# A minibinder on the sheet and helix of a TrmB-family protein

The surface covered by this binder was a stretch of β-sheet rich in phenylalanine, bordered by a helix and several loops. It belonged to a bacterial transcription regulator TrmB N-terminal domain-containing protein, and the 65-residue binder met it with two helices and a short strand. All structures were computed, so every binding effect described here is a prediction rather than a measurement.

Target sequence: MENVKRILAAINIPVPAQAIYVSLLEKGRATARTLALRTGITRTSIYDQVKILRDKGLVTELSVEGKTFFEASDVRQLSALLDEQLEKLTVQKKFLSQNLSSLAQKTRSAQPKVRFFEGQEGVRQLLKDLLWYDDIALHIYWPYEQMLNFLGKEFLLWFSARRAAHGISIQTIWGARPKKVTKNIFIDDGPDVERRILESQQPSPMGYVIYENKVAFISSQKESFGFIVESTEFVALQQMQFDILWKAARKK

Starting binder: MKTPREREVDLLVELQSFALKRAFAFIRAAVKRKRRKSGSGDRSHEIELDPDELAALIRLIRAVS

Structure prediction before any mutation:
Amino acid sequence: MENVKRILAAINIPVPAQAIYVSLLEKGRATARTLALRTGITRTSIYDQVKILRDKGLVTELSVEGKTFFEASDVRQLSALLDEQLEKLTVQKKFLSQNLSSLAQKTRSAQPKVRFFEGQEGVRQLLKDLLWYDDIALHIYWPYEQMLNFLGKEFLLWFSARRAAHGISIQTIWGARPKKVTKNIFIDDGPDVERRILESQQPSPMGYVIYENKVAFISSQKESFGFIVESTEFVALQQMQFDILWKAARKK
Amino acid sequence: MKTPREREVDLLVELQSFALKRAFAFIRAAVKRKRRKSGSGDRSHEIELDPDELAALIRLIRAVS
């Protein structure tokens, strides 16, 4: 019955009404007086709570020998109500997605915003900012092996699954080939990932991610932190630099 | 021996790395300054830079692009 209460809560049934519904399922149909005895809820409140259940189609009223009884409806009604909630949320999410640009424009600052994130956990939280988006492309330049060691294989596995679920594609430049092949190395080889390698004499221990109107900068050095610059002009400048490096980078 | 293009790439990466180092040092200094003023162990994920600080940060990064 605990799972039934969770379902009722998910469709916004108040706790007293949940108790009444469960009593009807477990102990059978009842008058308001009997429900009050079973649940400890006042008879006046029983009628109010039963009305909520009736309005949702979860309880029916019947007359037997001049007495009014309440009975739980077919439990498949719970599945129908959950389907209605899923549909409503889906429509609302679609409406938000279709209007996201307009809403973002109304809140856009004239000045660049900077958020900073400190330590390993801070940089992990920085990367989660990317997961607020659906169906976008990331342009990444970073020292992959150093970032893997800093962020951890488990985090990058988790991030890879989440970004793929959000339809987030990747073009990434690794600043150097990994020097050591170990069982601990993780490589995101999803069909939505394009990777190139740019070998140089002094690869940077710092990197960046370009997404939407933001650039996230990440350092994997001893005093690790990152920061996000939110600016359409700045993104355009950083994207030009990425494109130059991308054309120079090798596919393997 | 590196080709002219390979030398150009090395220069671009070196300039980008230098700009990134300067930008990180700038932000690190700003964080230290804010911590001294507050005196708290605040784990805030956001700092406000005044307009001059923001412009300086942008110039540091833009110098290589």

Each step altered the parent, meaning the best design up to that point. Residues numbered up to 65 here belong to the binder, and those above 100 to the target.

## The first helix and its surroundings

The first step was Ala23→Val/Ser65→Arg. Ala23, in the first helix, had grazed target Phe227, and the terminal Ser65 had just reached Gln241. Predicted binding by the variant surpassed that of the starting design, and it became the parent. Val23 packed against both Phe217 and Phe227, while Arg65 stayed marginal. Better filling of the aromatic surface was a plausible cause, although the replacements were not tested separately.

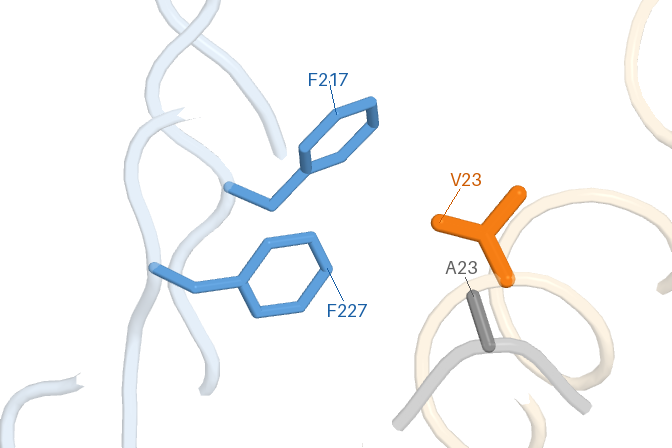
Ala23→Val beside target Phe217 and Phe227, with the old side chain gray, the new one orange and target residues blue. In every panel, a dashed line is a polar contact in that particular model; the description keeps to bonds found in a majority of the models.

Val9→Ile enlarged a first-helix residue that rested on target Leu198. Judged against the parent, it conferred essentially no change in modelled binding and was set aside. Isoleucine met the same leucine, so its extra carbon apparently added little.

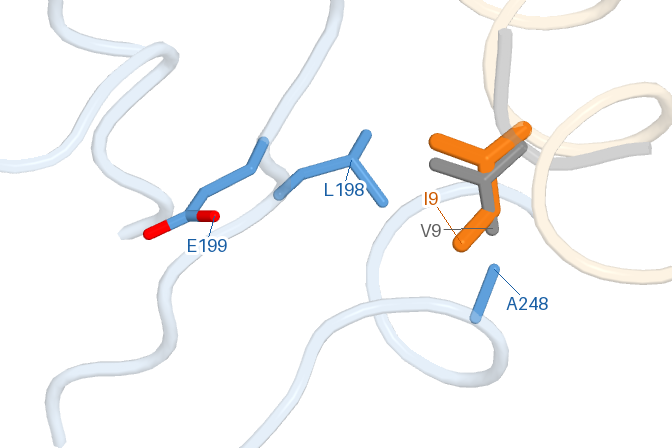
Val9→Ile with target Leu198, Glu199 and Ala248.

Arg5→Trp/Val13→Leu/Ile47→Tyr/Ile58→Met spanned both helices and the strand. On the target, Arg5 had hydrogen-bonded to the Ala248 backbone, Val13 had touched Leu198 and Ser200, Ile47 had paired with Val114, and Ile58 had lain against Glu233 and Leu237. Following these replacements, the complex was predicted to be less stable, and the parent was retained. The binder shifted: Trp5 met Ile244, Leu13 met Tyr141 and Leu245, Tyr47 paired with Phe116, and Met58 had no steady partner. Added bulk may have displaced it, but no single replacement could be blamed.

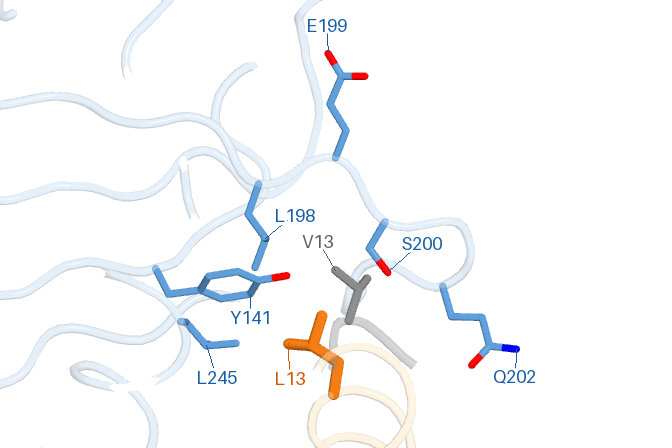
Val13→Leu among target Tyr141, Leu198, Ser200 and Leu245.

## The second helix

Leu54→Ala shortened a side chain that only brushed target Pro112 and Ser231. The variant was the weaker predicted binder and was dropped. Ala54 lay against Lys113 and Val114 in a shifted pose, and distant Arg5 lost its bond to Ala248. The leucine may therefore have helped to position the binder despite its sparse target contacts.

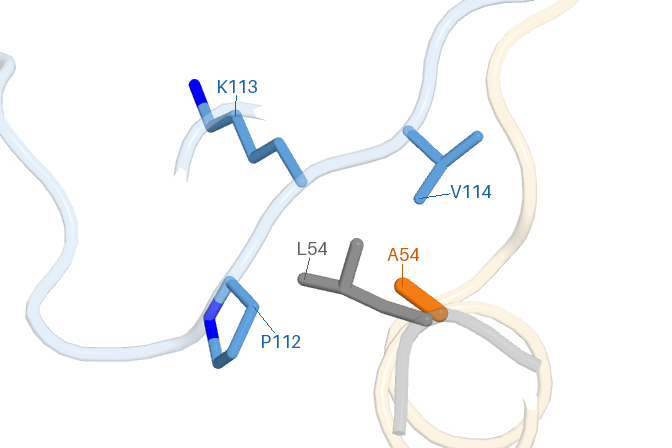
Leu54→Ala near target Pro112, Lys113 and Val114, with the parent laid onto the variant's pose.

Ile61→Arg changed a residue facing Phe234, Leu237 and Gln238 on the target helix. Computed binding exceeded that of the parent, and the replacement was carried forward. Arg61 still packed against Phe234 and Leu237, reached Gln241 and hydrogen-bonded to Gln238. Arginine probably suited this mixed surface because it combines a nonpolar stem with a hydrogen-bonding tip.

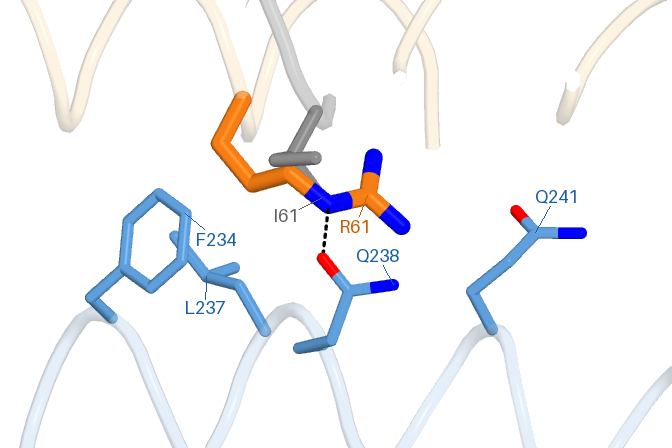
Ile61→Arg with target Phe234, Leu237, Gln238 and Gln241.

## The edge and face of the sheet

Val31→Ser/Ile47→Thr introduced hydroxyl groups into the first helix and the strand. Val31 had covered target Phe116, while Ile47 had met Val114 through both packing and a backbone hydrogen bond. Relative to the parent, the pair conferred greatly diminished predicted binding and was discarded. The variant could not be placed reliably on the target, so loss of hydrophobic packing remained only a possible explanation.

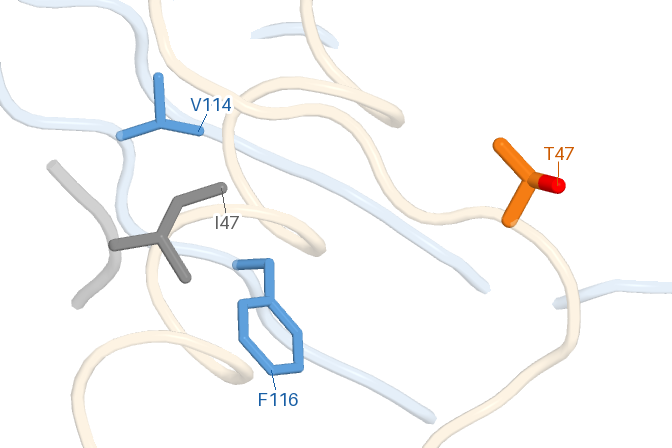
Ile47→Thr near target Val114 and Phe116, with the variant laid onto the parent's pose.

Leu20→Phe/Leu49→Phe came next. Leu20, in the first helix, had nestled among target Met206, Tyr208 and Phe217, and the loop residue Leu49 had touched Val114 and bonded to the Pro112 backbone. After this step the modelled complex was far less stable, and both leucines were kept. No trustworthy binding arrangement emerged. One or both rigid rings may have been too large for the available space.

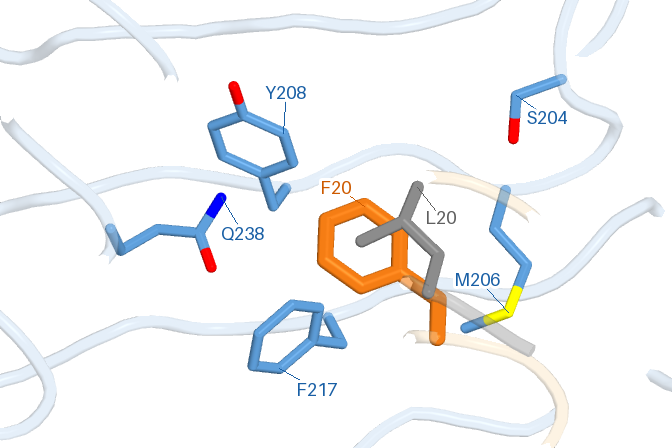
Leu20→Phe with target Met206, Tyr208 and Phe217.

Phe24→Ala/Ser44→Ile altered two very different sites. Phe24 had spread from the first helix across target Met206, Phe217, Ile218, Ser219, Phe225 and Phe227, whereas Ser44 in the strand had no steady partner. The variant was predicted to be neither clearly stronger nor weaker, and the parent stood. Ala24 retained Met206, Phe225 and Phe227, and Ile44 made no lasting contact. The ring seemed less important than its contacts suggested, unless Ile44 compensated indirectly.

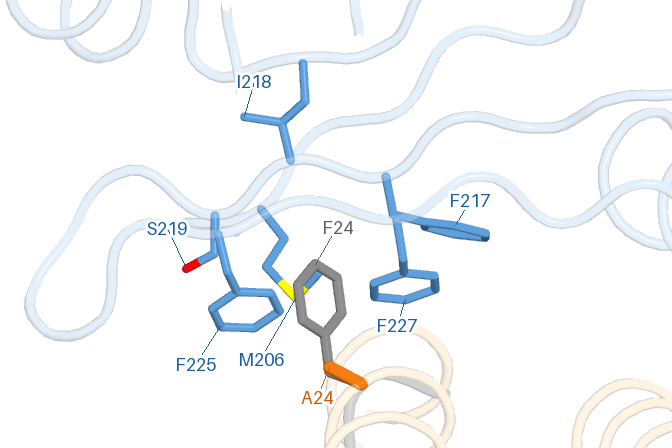
Phe24→Ala over target Met206, Phe217, Phe225 and Phe227.

## Between the target's sheet and helix

The next step was Gln16→Asp/Val23→Met/Ser44→Ile/Arg65→Leu. Gln16, in the first helix, had hydrogen-bonded to target Tyr208 and touched Tyr141, Gln241 and Leu245. Val23 had contacted Phe217, Phe227 and Phe234, Ser44 was unengaged, and Arg65 had skimmed Met240 and Gln241. Predicted binding surpassed that of the parent, and all four replacements were adopted.

Leu65 settled against Leu237, Met240 and Gln241, Ile44 reached Phe116, and Met23 kept Phe217 and Phe234. Asp16 retained only Gln241. New hydrophobic contacts may have outweighed those lost, although individual contributions were unresolved.

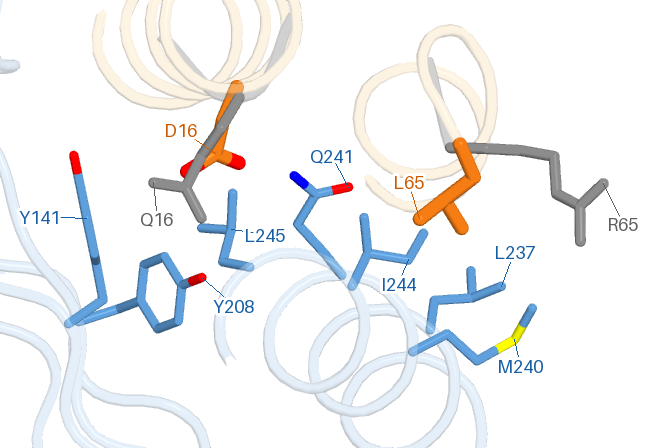
Gln16→Asp and Arg65→Leu with target Tyr141, Tyr208, Leu237, Met240 and Gln241.

Asp10→Glu/Phe24→Leu/His45→Phe/Arg61→Gln followed. Asp10 had bonded to target Ser200 and Gln201, Phe24 had covered the sheet, His45 had paired with Phe116, and Arg61 had lain along the target helix. Judged against the parent, the set diminished computed binding and was rejected. Glu10 and Phe45 preserved those hydrogen bonds, but Leu24 touched only Met206 and Phe227, and Gln61 lost Gln241 while still bonding to Gln238. Since alanine had been tolerated at position 24, the loss of arginine was a reasonable suspect.

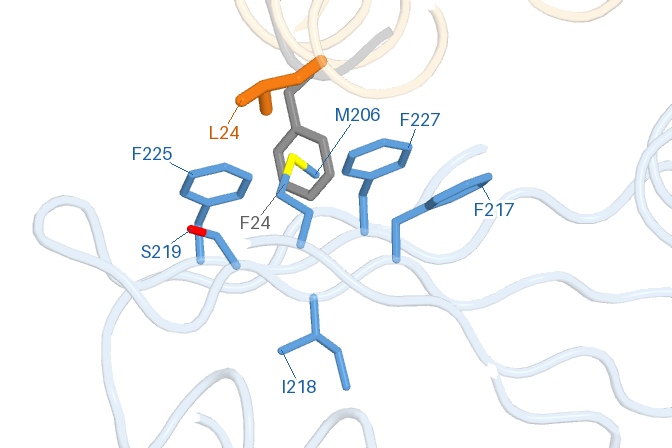
Phe24→Leu over target Met206, Phe217, Phe225 and Phe227.

## The paired strands

In Arg43→Lys/His45→Phe/Ala63→Gln, only His45 had held a steady contact, its backbone bond to target Phe116. Following the replacements, the complex was predicted to be more stable, and the variant became the parent. Phe45 kept that bond, Lys43 added a backbone bond to Glu118, and neighbouring Ile44 met Phe117. Gln63 remained unengaged. Longer strand pairing may have helped, though the contacts did not reveal which side chain encouraged it.

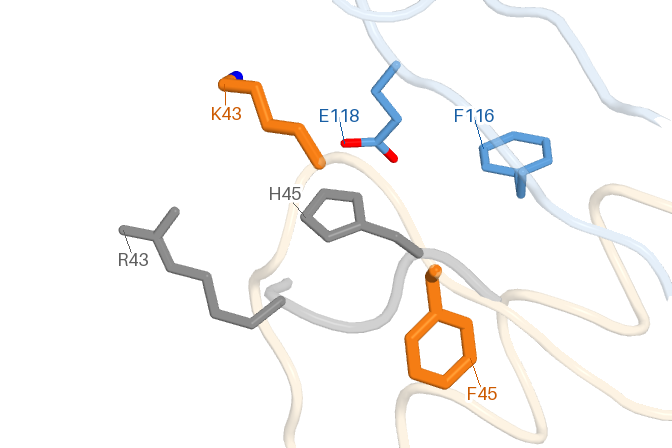
His45→Phe and Arg43→Lys alongside target Phe116 and Glu118.

## Polar and aromatic partners of the helices

Asp16→Glu/Ala30→Leu lengthened two first-helix side chains. Asp16 had touched only target Gln241, and Ala30 had no regular partner. The variant was the stronger predicted binder and replaced the parent. Glu16 hydrogen-bonded to Tyr208, Gln238 and Gln241 and packed against Tyr141 and Leu245. Its extra methylene probably brought the carboxylate within reach of these donors. Leu30 made no steady contact, but might have stabilized the helix.

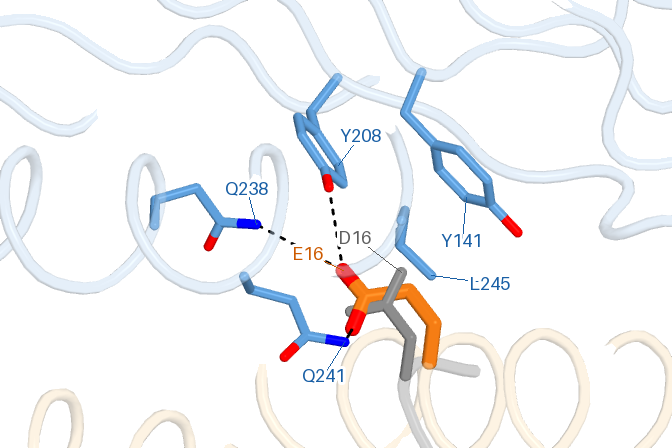
Asp16→Glu among target Tyr141, Tyr208, Gln238, Gln241 and Leu245.

Asp10→Glu/Ile27→Met/Arg61→Gln involved both helices. Asp10 had bonded to target Ser200 and Gln201, Ile27 had touched Val114, Phe116 and Phe227, and Arg61 had reached from Phe234 to Gln241. Modelled binding trailed that of the parent, which was kept. Met27 added Phe225, but Glu10 lost the Gln201 bond, Gln61 again missed Gln241, and Glu16 lost its bond to Gln238. Glutamine may have supported this polar cluster less well, although its effect was never separated from that of Glu10.

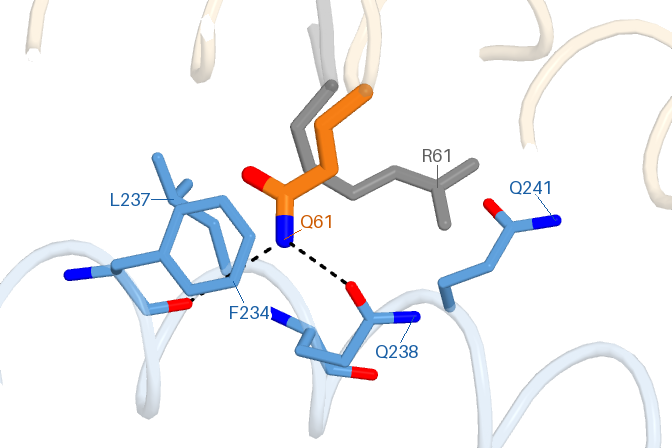
Arg61→Gln with target Phe234, Leu237, Gln238 and Gln241.

Val13→Asn/Phe24→Trp changed the valine lying against target Leu198, Ser200 and Pro203, and the ring covering the sheet. Compared with the parent, the pair conferred reduced predicted binding and was not adopted. Asn13 hydrogen-bonded to Tyr141 and Ser200, and Trp24 kept the same partners, but binder Ile27 and Arg28 lost Phe116. Burying an amide may have cost more than its bonds returned, or the larger ring may have nudged the helix.

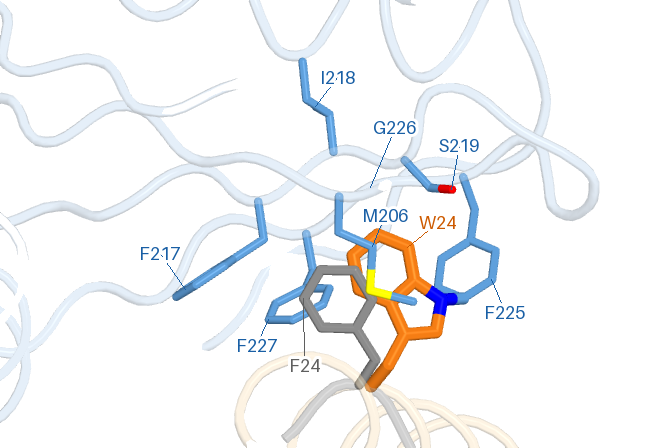
Phe24→Trp over target Met206, Phe217, Phe225 and Phe227.

Ser17→Tyr enlarged a first-helix residue in faint contact with target Ser204 and Met206. Afterwards the computed complex was about equally stable, and serine was retained. Tyr17 lay against Pro205 and Met206, added contact that brought no evident benefit.

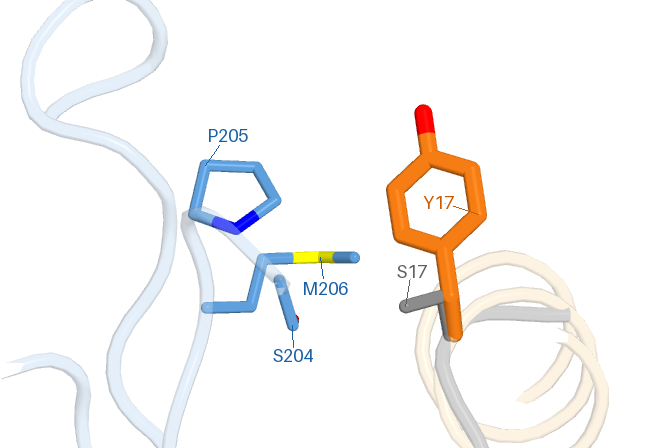
Ser17→Tyr beside target Ser204, Pro205 and Met206.

## The interface as a whole

The best design was the one produced by Asp16→Glu/Ala30→Leu, and its predicted binding was far better than at the start. Its accumulated changes were Glu16, Met23, Leu30, Lys43, Ile44, Phe45, Arg61, Gln63 and Leu65.

Final binder: MKTPREREVDLLVELESFALKRMFAFIRALVKRKRRKSGSGDKIFEIELDPDELAALIRLRRQVL

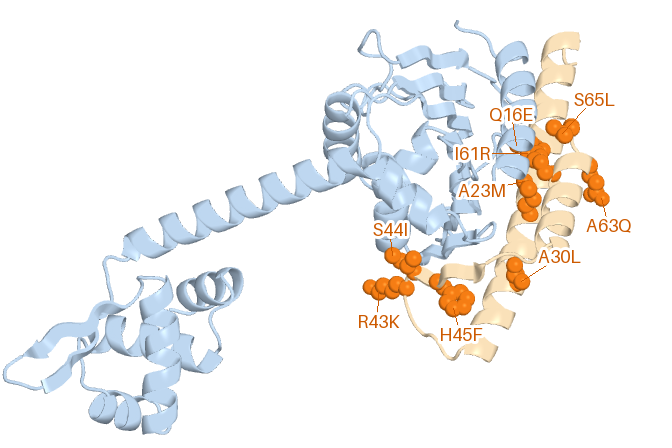
The final complex, with the target pale blue, the binder pale orange and side chains that differ from the start as orange spheres.

The predictions favored moderately sized hydrophobic side chains at binder positions 20, 23, 27 and 31 over the target sheet, with backbone pairing from positions 43 to 49 along its edge. Toward target Tyr208, Gln238 and Gln241 they favored long polar side chains, Glu16 and Arg61, with a nonpolar Leu65 nearby. Of the adopted replacements, only Arg61 was tested alone.

They disfavored trimming Leu54 and, on the evidence of combined replacements, aromatic rings at 20 and 49, small polar residues at 31 and 47, and Glu10 together with Gln61. Position 24 appeared to tolerate alanine, while extra bulk at 9 or 17 offered no predicted gain.